The target was putative septation protein SpoVG 1 from Listeria innocua serovar 6a.

Target sequence: MEITDVRLRRVETDGRMKAISSITIDGEFVIHDIRVIDGNEGLFVAMPSKRTPDGEFRDIAHPINSGTRAKIQEAVLAAYEVADEPAVNEESSADESVVEEN

Starting minibinder sequence: NNYFDEKKLDKIIKKLLKKSSYRKIIEKYVDLYLKNEELGADAIFQLMIQDLKSVAKKEKSKKDLKLIKKLEEAGLYSSSAVMKRAEKLVSQ

All structures and effects on binding described here were computed rather than measured.

Per the model, N36P+G40T+S80A probably lowered affinity sharply, and the starting design remained the reference. Binder S80 had packed against target F57 and hydrogen-bonded to target D59, while the binder's loop residues N36 and G40 had only grazed the target. The variant could not be placed reliably, so the contacts did not reveal which substitution was responsible.

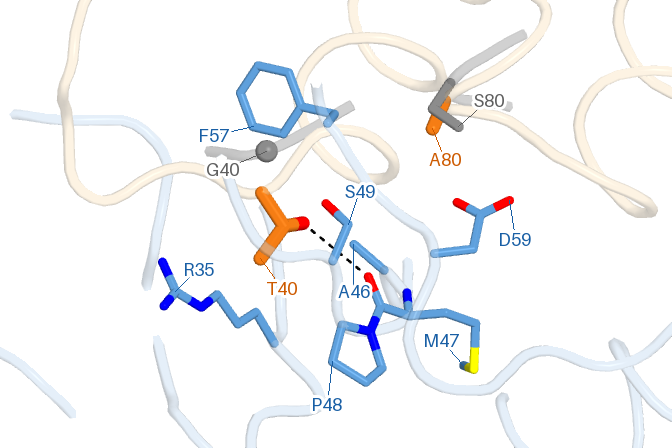
G40T and S80A are shown near target S49, F57 and D59, with old side chains gray, new ones orange and target residues blue. The close-ups each come from a single predicted structure, whose polar contacts are dashed; some don't hold up in repeat predictions, and the text doesn't count them.

The binder bearing S80A+E87K+K88L was predicted to engage the target more tightly, and it became the reference. In binder helix 5, A80 gave up the serine's hydrogen bond to target D59 but lay against target F57 and R58. Binder K87 formed a salt bridge to target E56 as binder K84 lost its own, and position 88 stayed out of contact. Reversing a negative charge near target E56 may have helped, although that substitution was not isolated.

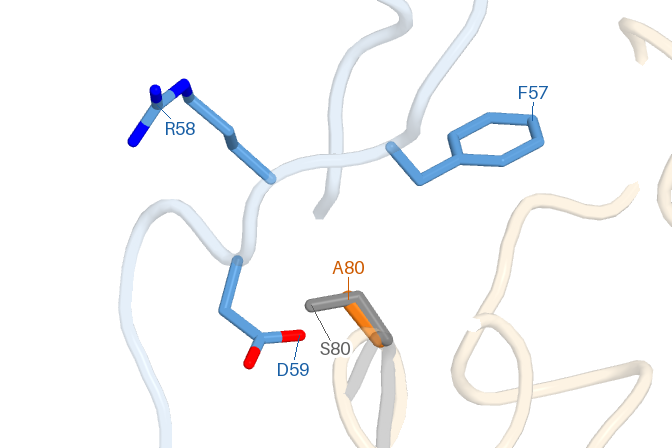
S80A is shown with target F57, R58 and D59.

L34K+K84R was a slightly affinity-enhancing change in the modelled complex and was carried forward. Binder position 34 brushed target R51 both before and after. Binder R84 kept the packing against target E56 and added a hydrogen bond to the backbone of target F57, a gain perhaps tempered by the nearby positive charge of target R58.

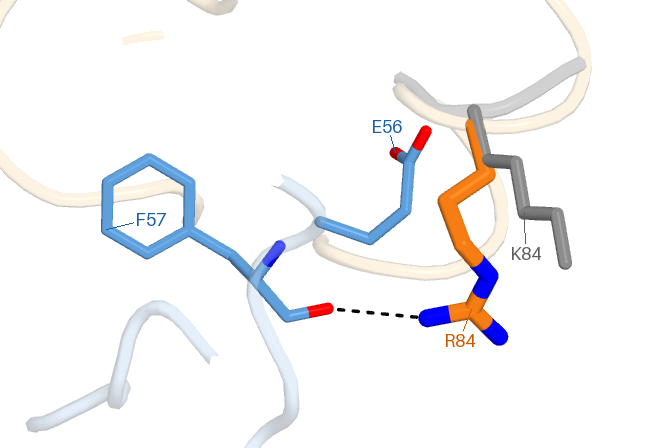
K84R is shown with target E56 and F57.

For L32I+G40T, predicted binding moved downward, and the reference was kept. Binder position 32 made no lasting contact in either form. Where the glycine had skimmed target S49 and F57, binder T40 pressed against target R35 and hydrogen-bonded to the backbone of target M47. Binder L76 lost contact with target N65, suggesting that the added bulk shifted the fit.

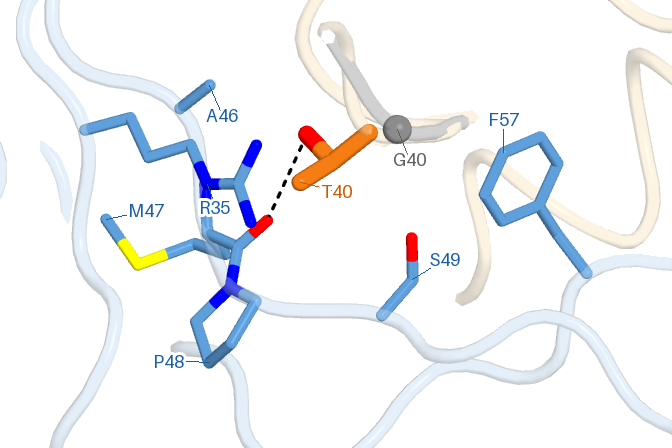
G40T is shown among target R35, M47, S49 and F57.

With R84K+K87E in place, the binder was expected to bind less well, and these reversions were dropped. Binder K84 recovered its salt bridge to target E56, but the bridge from position 87 disappeared. So did the hydrogen bonds from binder R84 and Y33 to the backbone of target F57, consistent with arginine and lysine together suiting this patch better.

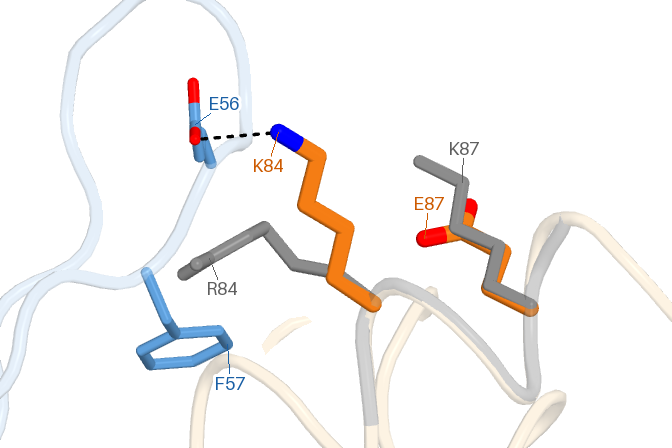
R84K and K87E are shown with target E56 and F57.

The computed outcome of Q50Y+S78Y was a less stable complex, so the reference stood. Binder Q50 had hydrogen-bonded to the backbone of target N40, and binder S78 to target D59. The tyrosines offered packing instead, Y50 against target N40 and E41 and Y78 against target H62, which apparently did not repay the lost polar contacts.

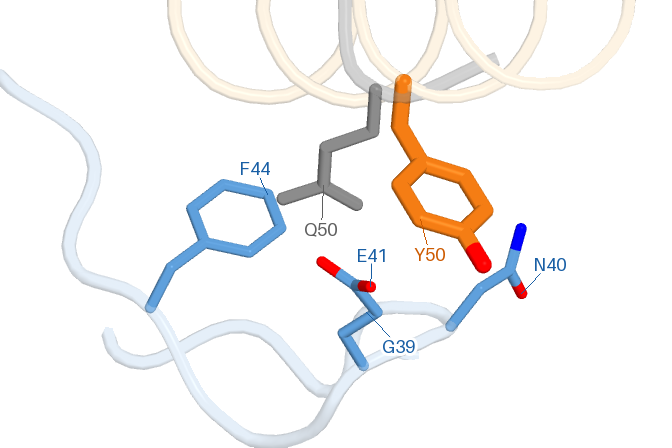
Q50Y is shown with target N40, E41 and F44.

According to the model, A74L+L76M probably left affinity about the same, and it was not adopted. Position 74 in binder helix 4 stayed clear of the target. Binder M76 kept the leucine's packing against target N65 and S66 and added a backbone hydrogen bond to target H62, without evident benefit.

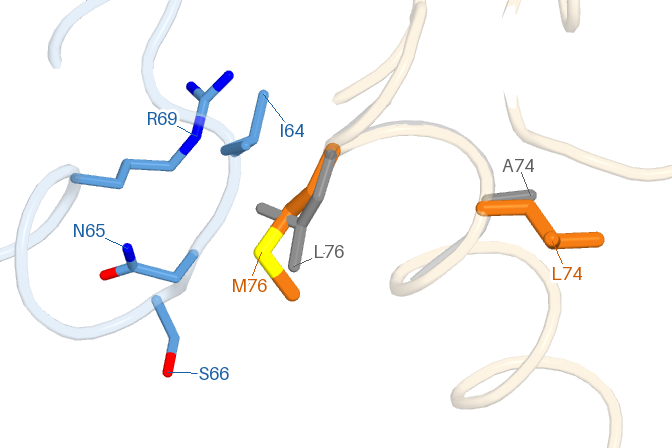
L76M and A74L are shown with target I64, N65, S66 and R69.

The binder bearing D31N+K35N+G40T was predicted to engage the target less tightly than the reference and was set aside. Binder positions 31 and 35 had little or no contact in either form. Binder T40 again met target R35, while binder A80 lost its packing against target R58 and its backbone hydrogen bond to target D59. The threonine may again have disturbed the fit elsewhere.

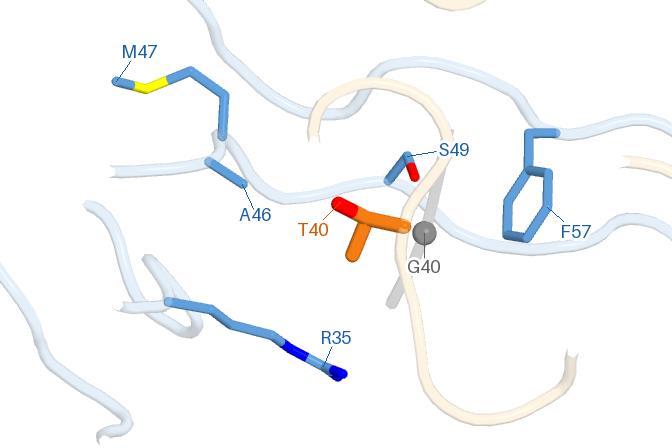
G40T is shown with target R35, A46, M47, S49 and F57.

In the modelled complex, A41L+Y77F was an affinity-reducing change and was not retained. Both binder positions kept their backbone hydrogen bonds, to target S49 and H62 respectively, and L41 added packing against target S49. Binder S78, however, lost its hydrogen bond to target D59. The cost of a larger residue at position 41 could not be separated from that of removing the tyrosine hydroxyl.

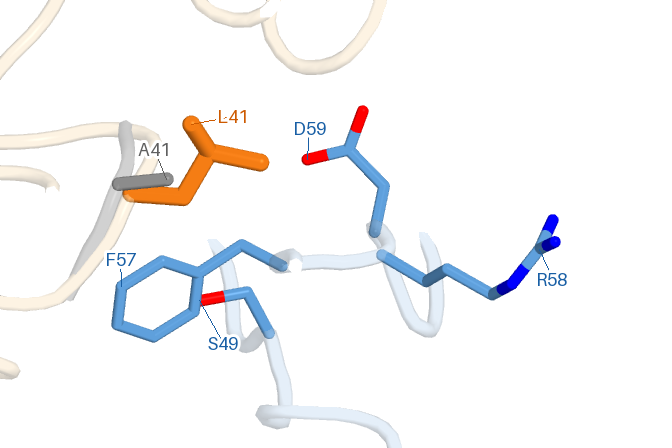
A41L is shown with target S49, F57, R58 and D59.

Predicted binding moved in neither direction with K34I, and the lysine stayed. Either side chain only grazed target R51. Although binder N36 rearranged its contacts with that arginine, position 34 seemed to contribute little.

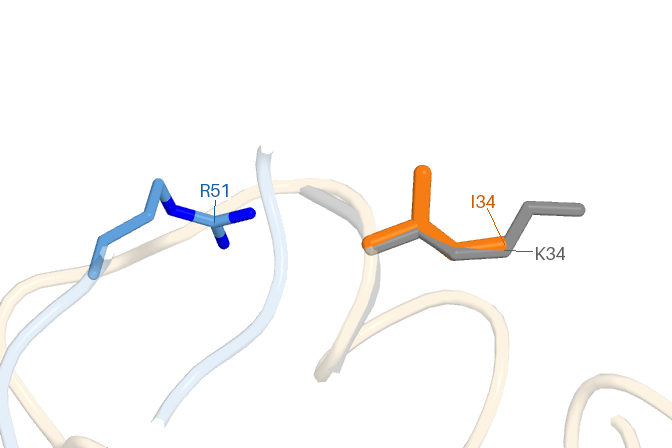
K34I is shown beside target R51.

With L9A+E37D in place, the binder was expected to bind better, and this variant became the reference. Position 9 in binder helix 1 had no steady contact before or after. In the binder loop, E37 had scarcely reached target R35, whereas the shorter D37 packed against target R51 and formed a salt bridge with it. This pairing was the likelier source of the gain, though an indirect effect of L9A was not excluded.

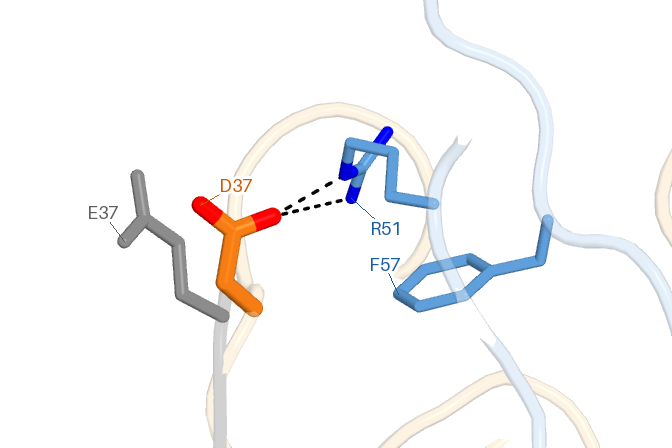
E37D is shown with target R51 and F57.

E27K+G40T was computed to destabilize the complex and was discarded. Binder position 27 remained off the interface. Binder T40 contacted target R35 and the backbone of target M47, while binder R84 lost its packing against target R58. Every variant containing G40T had fared worse, suggesting that the loop needed glycine's small size or backbone freedom, although G40T was never tried alone.

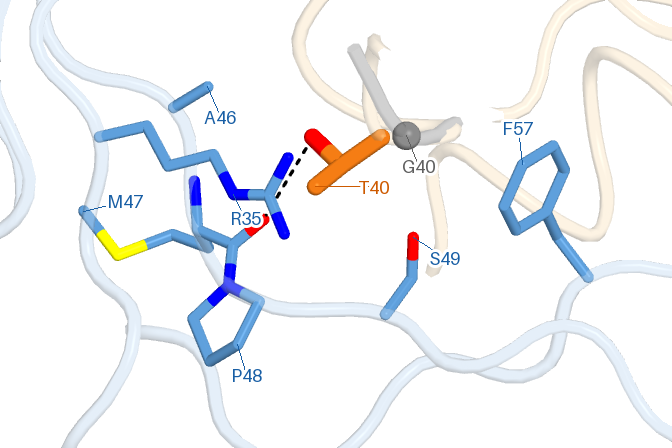
G40T is shown near target R35, M47, P48 and S49.

Per the model, Q46K+Q50I probably lowered affinity greatly, leaving the reference in place. These glutamines of binder helix 3 had hydrogen-bonded to the target backbone at V45 and N40, respectively. Their replacements still lay against target F44 but lost those bonds, and binder K46 brought a positive charge close to target R69. Lost hydrogen bonding and repulsion could both have contributed.

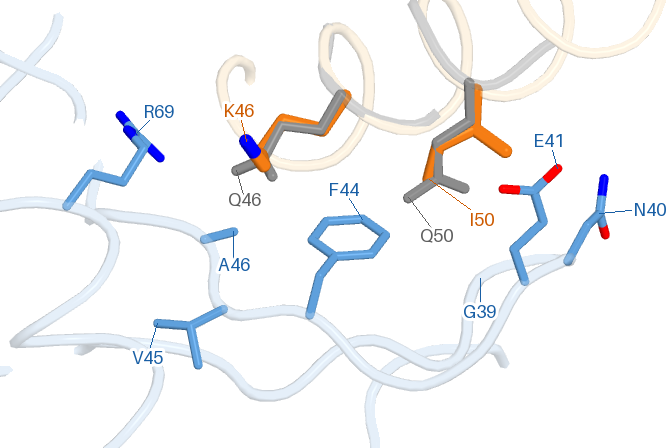
Q46K and Q50I are shown with target N40, F44, V45 and R69.

The binder bearing D37W+E38Y+A43V was predicted to engage the target far less tightly and was not pursued. Binder W37 forfeited the salt bridge to target R51, and binder Y33 and N36 lost their backbone hydrogen bonds to the same residue. Binder Y38 kept its backbone bond to target R35, and binder V43 extended its packing from target I37 to A46. The loosened hold on target R51 offered one explanation, though crowding at position 43 was also possible.

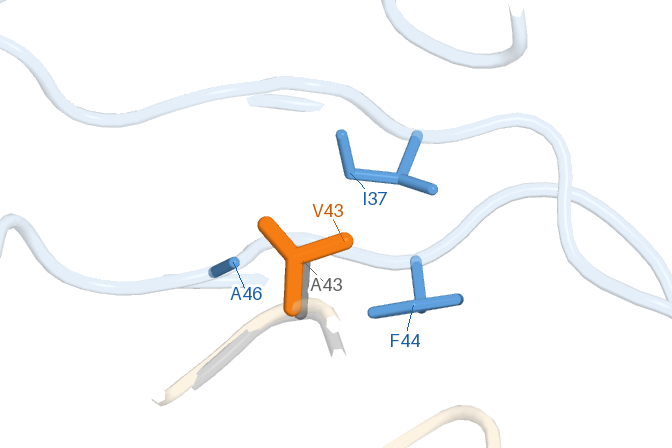
A43V is shown with target I37, F44 and A46.

N36S was a slightly affinity-enhancing change in the prediction and entered the reference. The serine preserved the backbone hydrogen bond to target R51. Nearby, binder E38 gained packing against target G15 and hydrogen bonds to the target backbone at R16 and M17, although binder D37 stopped packing against target R51. The smaller side chain may have let the loop settle more favorably.

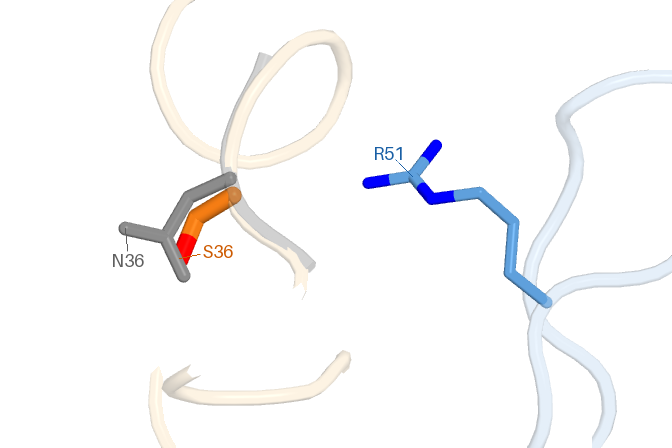
N36S is shown beside target R51.

For L76M alone, predicted binding held about level, and the leucine was kept. Binder L76 had touched target N65, while the methionine also reached target I64 and S66 and made a backbone hydrogen bond to target H62. As before, broader contact here brought no clear advantage.

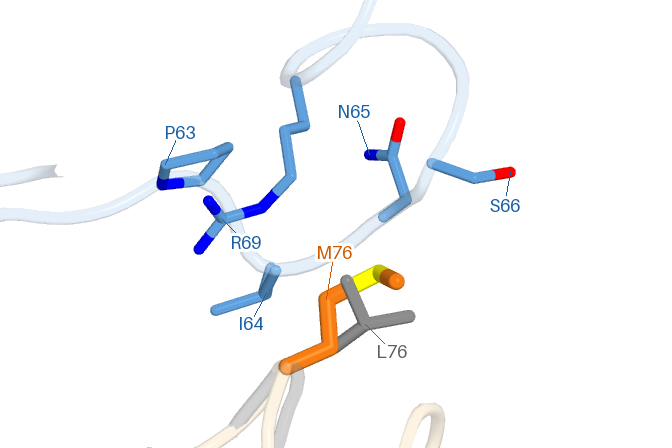
L76M is shown with target P63, I64, N65 and S66.

With A80F in place, the binder was expected to bind far worse, so the alanine remained. The phenylalanine still lay against target F57 and R58, but the backbone hydrogen bond to target D59 was lost, as were contacts of binder E38 with target G15, R16 and M17. The ring was probably too large for this close approach and displaced the binder.

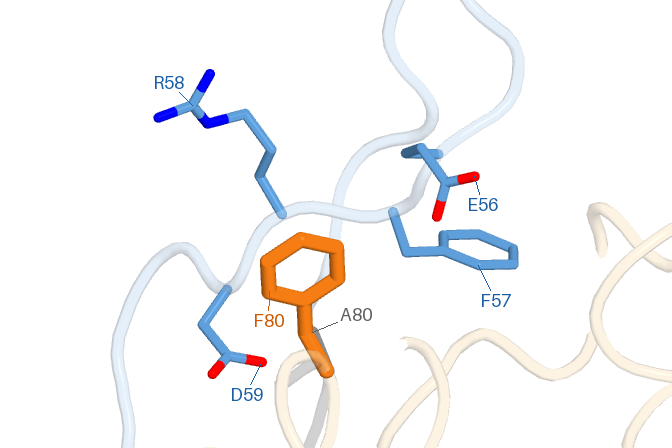
A80F is shown with target E56, F57, R58 and D59.

The computed outcome of Y33I+S78N+R84W was a much less stable complex, and the reference was unchanged. Binder I33 still packed against target F57 but lacked the tyrosine's hydrogen bonds to target E56 and the F57 backbone. Binder N78 lost the serine's bond to target D59, and binder W84 lost the arginine's bond to the target F57 backbone. Dismantling this polar network plausibly explained the decline, though no single substitution could be blamed.

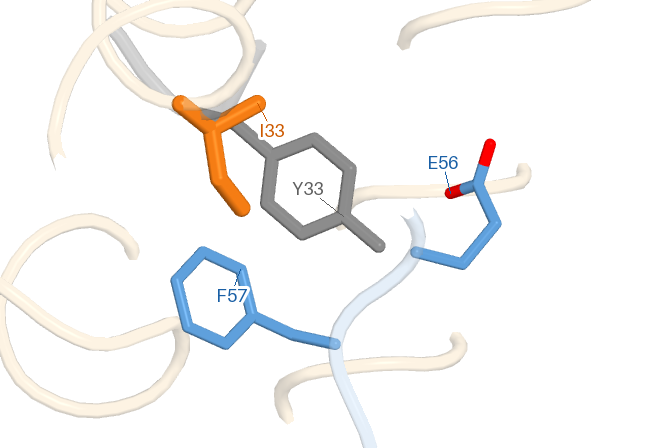
Y33I is shown with target E56 and F57.

The best design overall carried L9A+L34K+N36S+E37D+S80A+K84R+E87K+K88L. It was predicted to bind far better than the starting design, with a confidently modelled interface.

Final sequence: NNYFDEKKADKIIKKLLKKSSYRKIIEKYVDLYKKSDELGADAIFQLMIQDLKSVAKKEKSKKDLKLIKKLEEAGLYSSAAVMRRAKLLVSQ

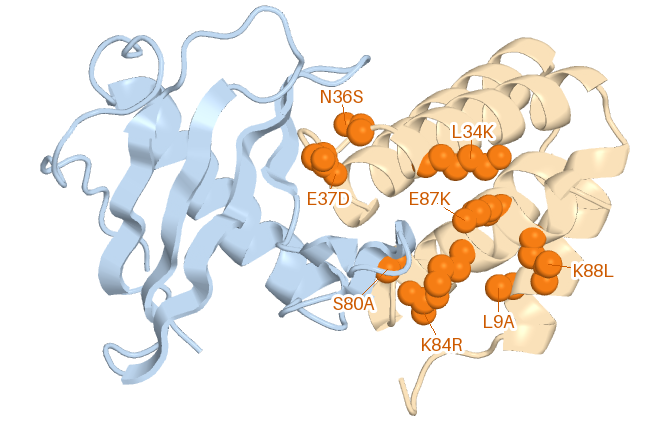
The final complex is shown with the target pale blue, the binder pale orange and the side chains that differ from the start as orange spheres.

Taken together, the predictions favored a binder that met the target stretch from E56 to D59 with hydrogen-bonding side chains at Y33, S78 and R84, a positive charge at K87 and a small residue at A80. In the binder loop, they favored aspartate at 37 to pair with target R51, serine slightly over asparagine at 36, and glycine at 40. In binder helix 3, they favored alanines at 41 and 43 and glutamines at 46 and 50 that could bond to the target backbone. Binder D42, L47 and D51 also carried contacts, including those to target R69, F44 and N40 respectively, but were never varied.

Binder positions 34 and 76 tolerated the alternatives tried. The predictions disfavored bulk at binder position 80 and, on the evidence of combined substitutions, larger residues at 40, 41 and 43, a positive charge near target R69, and the exchange of hydrogen bonds or salt bridges for packing alone.